The target was a bacterial CSD domain-containing protein.

Target sequence: MSRHQGKVRWFNEIKGYGFIEDQNGGDVFVHASQIIIHGYKKLSQGETVYFDLKEGAKGPVAFNVDQIPENSALVENILFQSTQSSIA

Starting nanobody, numbered sequentially along the chain: QVQLVESGGGVVQPGRSLRLSCAASGSIFNIIATGWYRQAPGKQRELVASINLGINLINYADSVKGRFTISRDNSKNTMYLQMNSLKPEDTAVYYCYADAPPSPDDYGSPPYTYWGQGTQVTVSS

Predicted structure:
Amino acid sequence: MSRHQGKVRWFNEIKGYGFIEDQNGGDVFVHASQIIIHGYKKLSQGETVYFDLKEGAKGPVAFNVDQIPENSALVENILFQSTQSSIA
Amino acid sequence: QVQLVESGGGVVQPGRSLRLSCAASGSIFNIIATGWYRQAPGKQRELVASINLGINLINYADSVKGRFTISRDNSKNTMYLQMNSLKPEDTAVYYCYADAPPSPDDYGSPPYTYWGQGTQVTVSS
Repeated sequence: MSRHQGKVRWFNEIKGYGFIEDQNGGDVFVHASQIIIHGYKKLSQGETVYFDLKEGAKGPVAFNVDQIPENSALVENILFQSTQSSIA
Repeated sequence: QVQLVESGGGVVQPGRSLRLSCAASGSIFNIIATGWYRQAPGKQRELVASINLGINLINYADSVKGRFTISRDNSKNTMYLQMNSLKPEDTAVYYCYADAPPSPDDYGSPPYTYWGQGTQVTVSS
């Protein structure tokens, strides 16, 4: 389960979209509807994000964009930290 | 230079329909998003409908969902807003817009927004 990592180029809260610079280069479109809710459906310039990359009609698109690294997810707390799960 | 030109506004009775058109007078390369805003007197300009071309996602303001439909005819470089079941609250100047990179291949910077001059829609009995 391989996720892309990138940094937010810019994001317009009112229009609900922006672009992420993928760690391997290139600009990836992101829409607010794809931001996983841990807070608000907005991204800040320079913020590190994690996402699934898909090819869209007009170029690469970010899906399931997470502002929080998976290894710090709520799941670890629910599993009582005795579970030695890898990032997955 | 690119210009966006709206047409189709007018005065109609509540419950009637209007169709707005937005034509580009030239080419706007690499359009990222396009759609409609409106502004009523004394109010802030608000988003009505948008098409996010990266994923072909259409969004509507809650106040117009189910009544308004945005569409685009790529072959004619024209965008439309079908406005059904019009209400007095829909009275406003309607502006079409297009977002594009400030220069070719510059997706790292916030886009430049091209605006039309606006078309008046008045819904009154």

Every structure and every effect on binding described here was predicted by computation, not measured.

The first candidate changed the binder's Ile32 to Thr, in CDR1, and computed binding went down. Neither it nor the starting nanobody could be placed reliably on the target, so no contacts explained the drop. The starting nanobody remained the parent sequence.

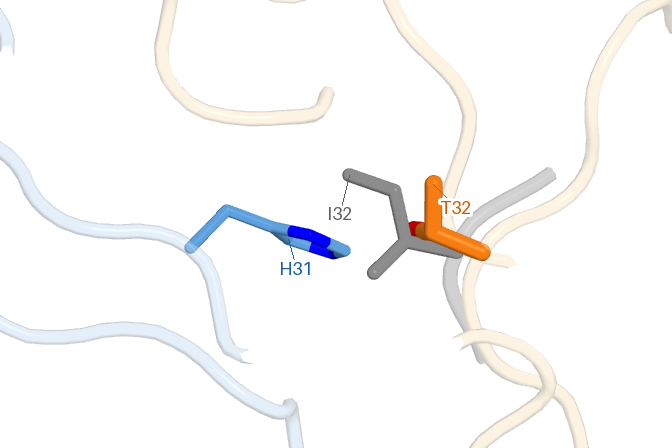
Ile32 to Thr near target His31, with the old binder laid onto the new pose, the old side chain in gray, the new one in orange and the target in blue. The close-ups each come from a single predicted structure, whose polar contacts are dashed; the description keeps to bonds found in a majority of the models.

Mutating Pro110 to Ile, in CDR3, gave a candidate that came out behind in the prediction. Its position on the target was again too uncertain to interpret, and the mutation was dropped.

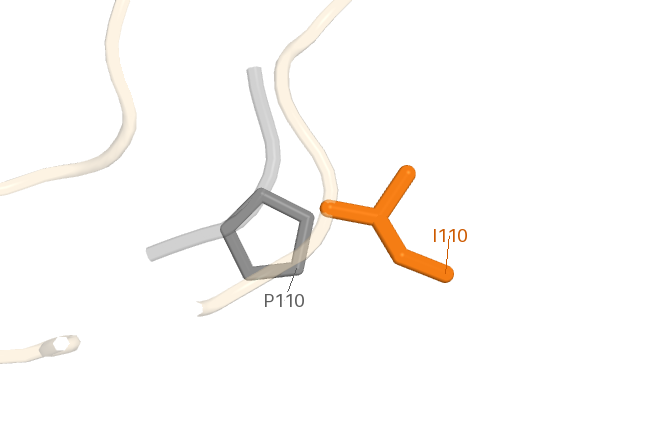
Pro110 to Ile, with the old binder laid onto the new pose and no target residue near enough to draw.

With Gly54 to Tyr, in CDR2, the nanobody was predicted to bind far more tightly. Where the glycine version had no well-defined placement, the tyrosine lay against the target's Phe19, Phe29, Lys58, Gly59 and Val61, and its backbone hydrogen-bonded to that of target Ala57. Glycine has no side chain to bury, so a large ring covering this partly aromatic patch probably supplied an anchor. This candidate became the parent sequence.

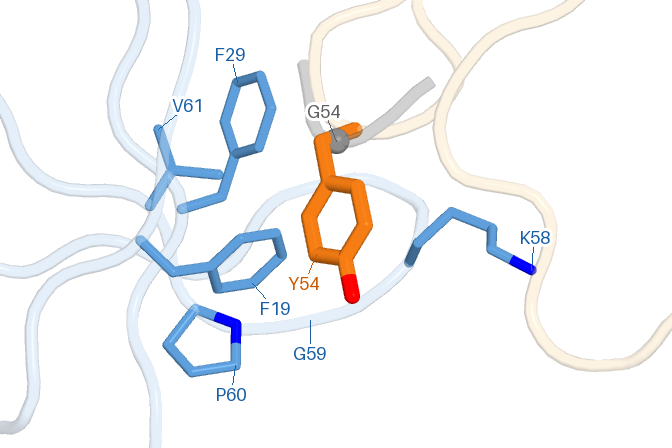
Gly54 to Tyr among target Phe19, Phe29, Lys58, Gly59, Pro60 and Val61.

The next candidate combined Ile32 to Asn in CDR1 with Leu57 to Lys in CDR2, and computed binding fell sharply. In the parent sequence, Ile32 rested on the target's Tyr17, Phe19 and Phe29, and Leu57 on its His31. With polar side chains in both places, no dependable binding arrangement remained, though this pair alone could not show which mutation was responsible.

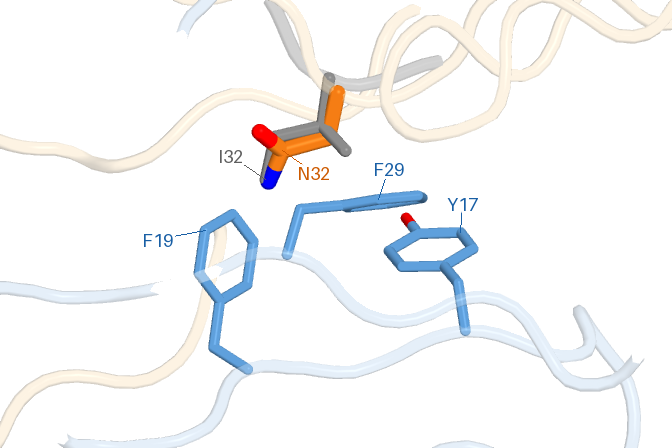
Ile32 to Asn, overlaid on the earlier pose, with target Tyr17, Phe19 and Phe29.

Ile32 to Asn on its own was also expected to make a far weaker binder. The model again lost its clear placement, so the mutation at position 57 was not needed for that loss. Asparagine is close to isoleucine in size, which suggested that the target's three aromatic rings needed a nonpolar partner here.

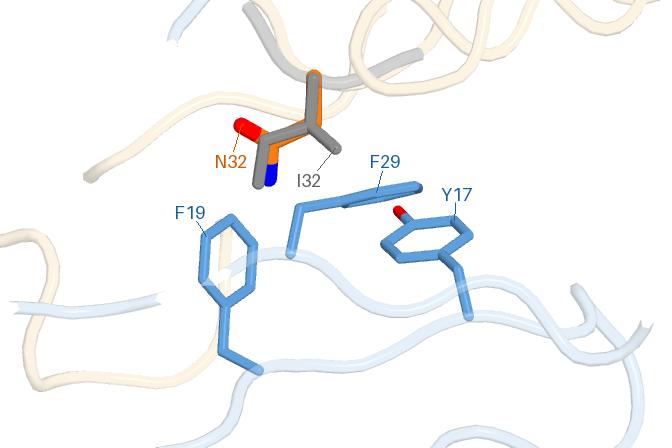
The single mutation Ile32 to Asn, overlaid on the earlier pose beside target Tyr17, Phe19 and Phe29.

Changing Ala33 to Val, in CDR1, sent computed binding up. Alanine had only grazed target Tyr17, whereas valine packed against it, plausibly because its extra methyl groups filled a gap. Elsewhere, the binder's own Phe29 gained a backbone hydrogen bond to target Lys58. Val33 joined Tyr54 in the parent sequence.

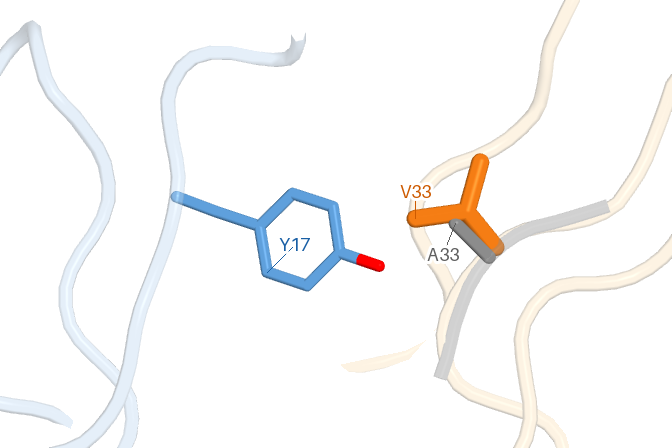
Ala33 to Val beside target Tyr17.

A candidate carrying Asn30 to Tyr and Ile32 to Tyr, both in CDR1, came out far behind in the prediction. Asn30 had only brushed target Lys58, while Ile32 had sat on the aromatic cluster, and the new complex was too uncertain to assign contacts. Tyrosine may have been too bulky for position 32, but neither mutation was tried alone.

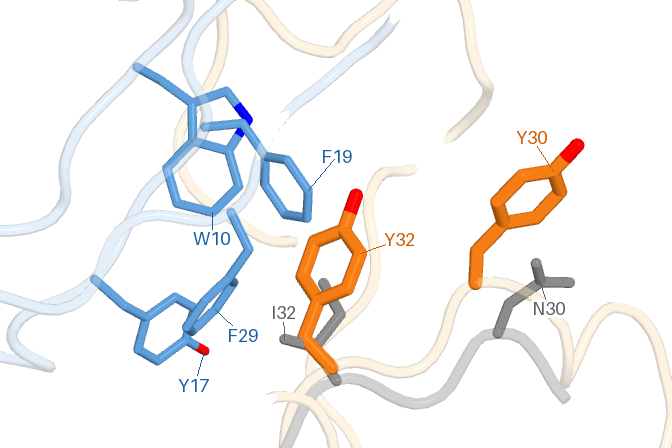
Asn30 to Tyr and Ile32 to Tyr with target Trp10, Tyr17, Phe19 and Phe29.

After Leu53 to Pro, in CDR2, the nanobody was predicted to bind more weakly. Both residues leaned on target Lys58, so the contacts did not explain the difference. Proline restricts the backbone and might have strained the loop next to the binder's Tyr54.

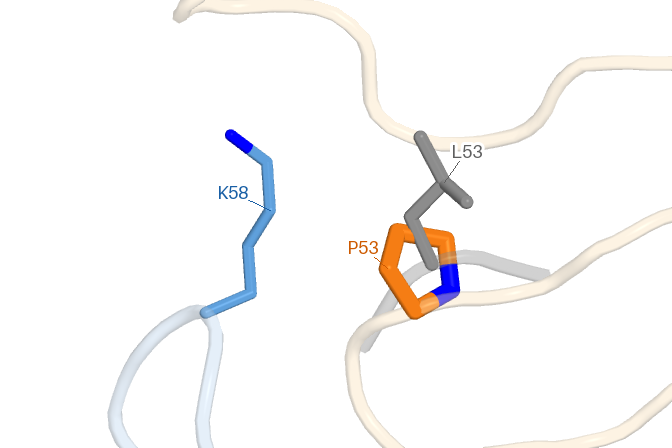
Leu53 to Pro next to target Lys58.

Tyr107 to His, in CDR3, left computed binding about the same. Histidine kept tyrosine's backbone hydrogen bond to target Trp10 and its packing against target Phe19 and Asp27. A backbone bond does not require a particular side chain, and the smaller ring apparently served as well. The parent sequence retained tyrosine.

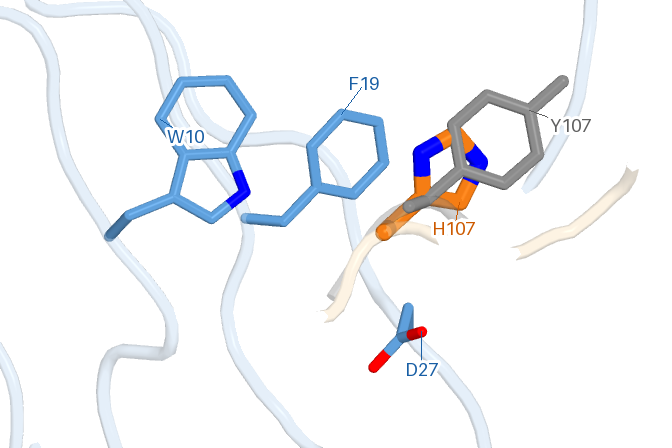
Tyr107 to His with target Trp10, Phe19 and Asp27.

Pairing the binder's Phe29 to Glu in CDR1 with Ile55 to Trp in CDR2 lowered computed binding. Glu29 preserved the backbone hydrogen bond to target Lys58. Ile55 had touched the target's Phe29, His31 and Val61; tryptophan kept the latter two but traded target Phe29 for Gln34 and Phe63. That exchange may have been unfavorable, although the new charge at binder position 29 could also have mattered.

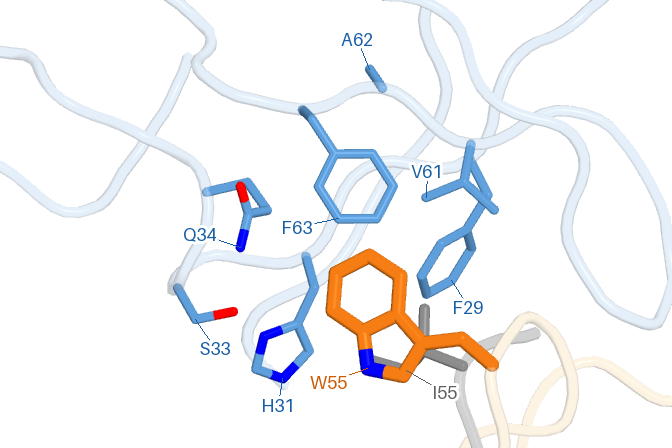
Ile55 to Trp among target Phe29, His31, Gln34, Val61 and Phe63.

The candidate with Ile32 to Arg and Tyr54 to Asn was expected to be a much weaker binder. Both original side chains had covered the target's Phe19 and Phe29, and without them the nanobody had no settled position. A charged arginine and a small polar asparagine were probably poor partners for those rings, though their effects could not be separated.

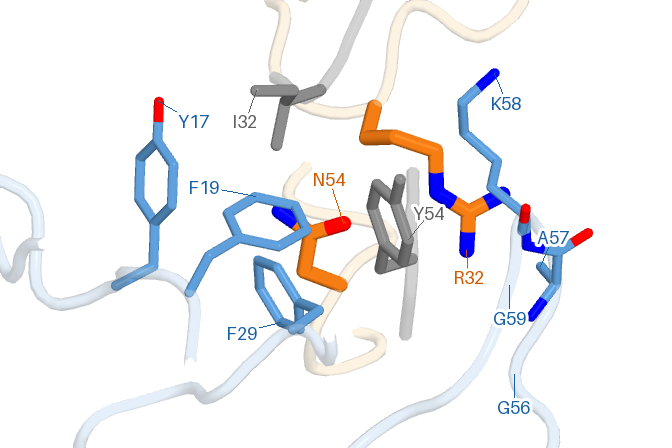
Ile32 to Arg and Tyr54 to Asn, overlaid on the earlier pose, with target Tyr17, Phe19, Phe29 and the loop from Gly56 to Gly59.

Mutating Asp99 to Leu, in CDR3, brought computed binding down steeply. Aspartate had lain against target Lys15, formed a salt bridge with it and hydrogen-bonded to target Tyr17. Leucine's side chain can make neither bond, and the candidate could not be placed reliably. This part of the site appeared to need polar pairing.

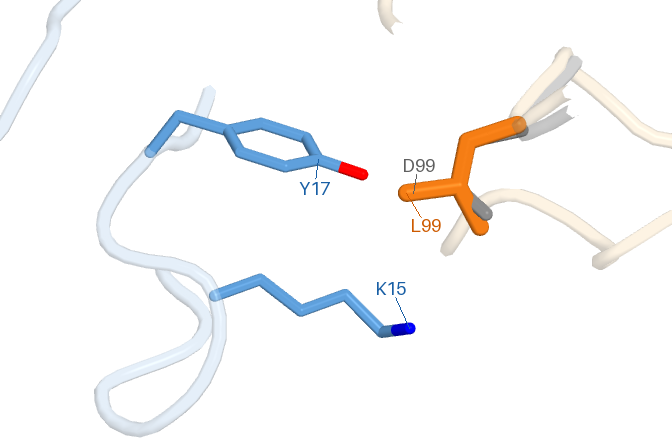
Asp99 to Leu with target Lys15 and Tyr17.

Together, Asn52 to Asp and Leu53 to His, in CDR2, came out roughly level with the parent sequence in the prediction. Position 52 still met target Phe29, and position 53 still met target Lys58. Nearby, binder Ile55 left the target's Phe29 and His31 and gained Phe63, while binder Phe29 lost its backbone hydrogen bond to Lys58. These shifts had no clear net effect, and neither mutation was kept.

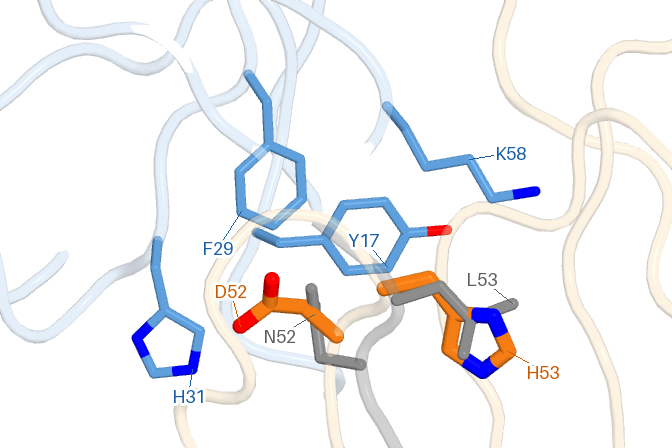
Asn52 to Asp and Leu53 to His with target Tyr17, Phe29, His31 and Lys58.

A candidate combining Asn52 to Phe in CDR2 with Pro110 to Glu in CDR3 came out ahead in the prediction. Asparagine had touched only target Phe29, whereas phenylalanine also reached Tyr17 and His31. Glutamate kept proline's contact with target Trp10 and added a hydrogen bond to target Asn12. Broader aromatic packing, the new bond or both could have helped, and both mutations entered the parent sequence.

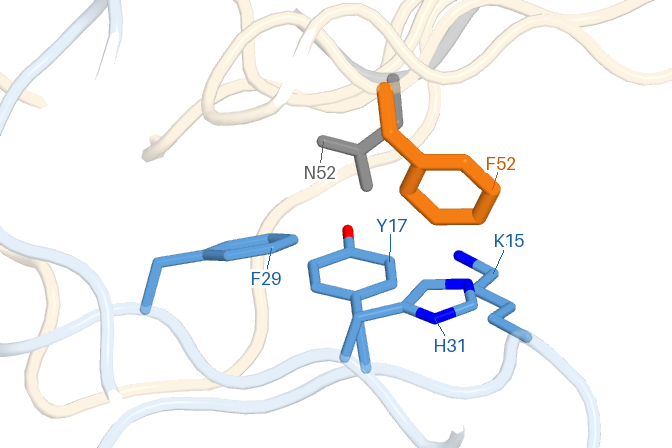
Asn52 to Phe with target Lys15, Tyr17, Phe29 and His31.

With Gly108 to Ser and Glu110 to Ile, both in CDR3, computed binding hardly moved. Glycine had skimmed target Arg9 and Trp10, and serine settled against Arg9. Isoleucine stayed on Trp10 but gave up the bond to target Asn12, suggesting that this bond was dispensable unless serine made up for it. The parent sequence was unchanged.

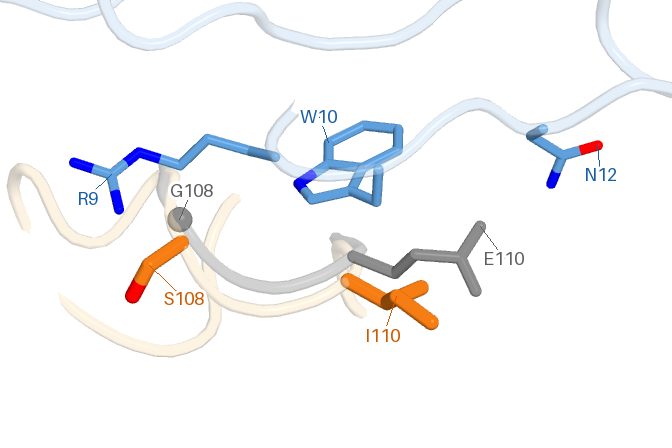
Gly108 to Ser and Glu110 to Ile with target Arg9, Trp10 and Asn12.

Asn56 to Asp, in CDR2, gave a candidate predicted to bind more weakly. Asparagine had made glancing contact with target Ala57, while aspartate had no consistent partner. So small a change in contact did not readily explain the result, and asparagine stayed.

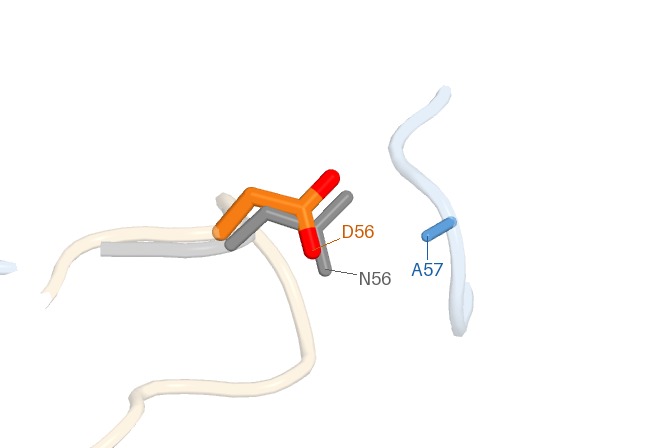
Asn56 to Asp near target Ala57.

The best design overall carried Ala33 to Val, Asn52 to Phe, Gly54 to Tyr and Pro110 to Glu. It was predicted to bind far more tightly than the starting nanobody, through a confidently modelled interface.

Its sequence was: QVQLVESGGGVVQPGRSLRLSCAASGSIFNIIVTGWYRQAPGKQRELVASIFLYINLINYADSVKGRFTISRDNSKNTMYLQMNSLKPEDTAVYYCYADAPPSPDDYGSEPYTYWGQGTQVTVSS

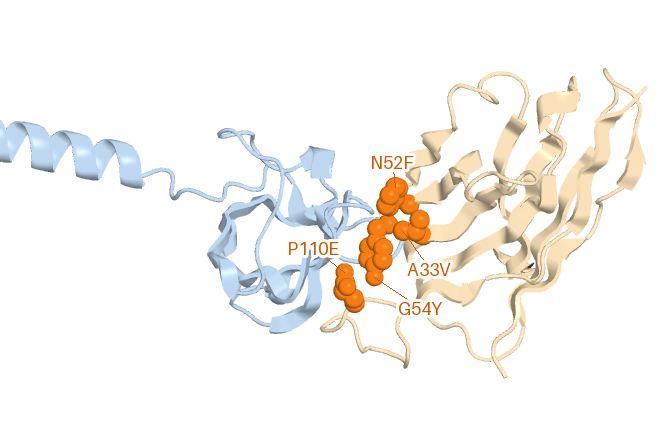
The whole final complex, with the target in pale blue, the binder in pale orange and the side chains that differ from the start as orange spheres.

The predictions favored a binder that covered the target's Tyr17, Phe19, Phe29 and His31 with well-fitted, largely nonpolar side chains. The clearest support was for an aromatic ring at binder position 54, isoleucine at 32 and valine at 33, with Phe52, Ile55 and Leu57 extending the patch. Beside it, they favored an acidic residue at 99 to pair with target Lys15 and Tyr17, while binder Thr113 also hydrogen-bonded to Lys15. CDR3 held target Trp10 through backbone hydrogen bonds from Tyr107 and Ser109 and packing from Glu110 and Pro111, with some latitude in the side chains at 107 and 110.

The predictions argued against polar or charged residues at binder position 32, leucine at 99, proline at 53 and aspartate at 56. Bulkier rings at 32 and 55 also looked best avoided, although each was seen only alongside another mutation.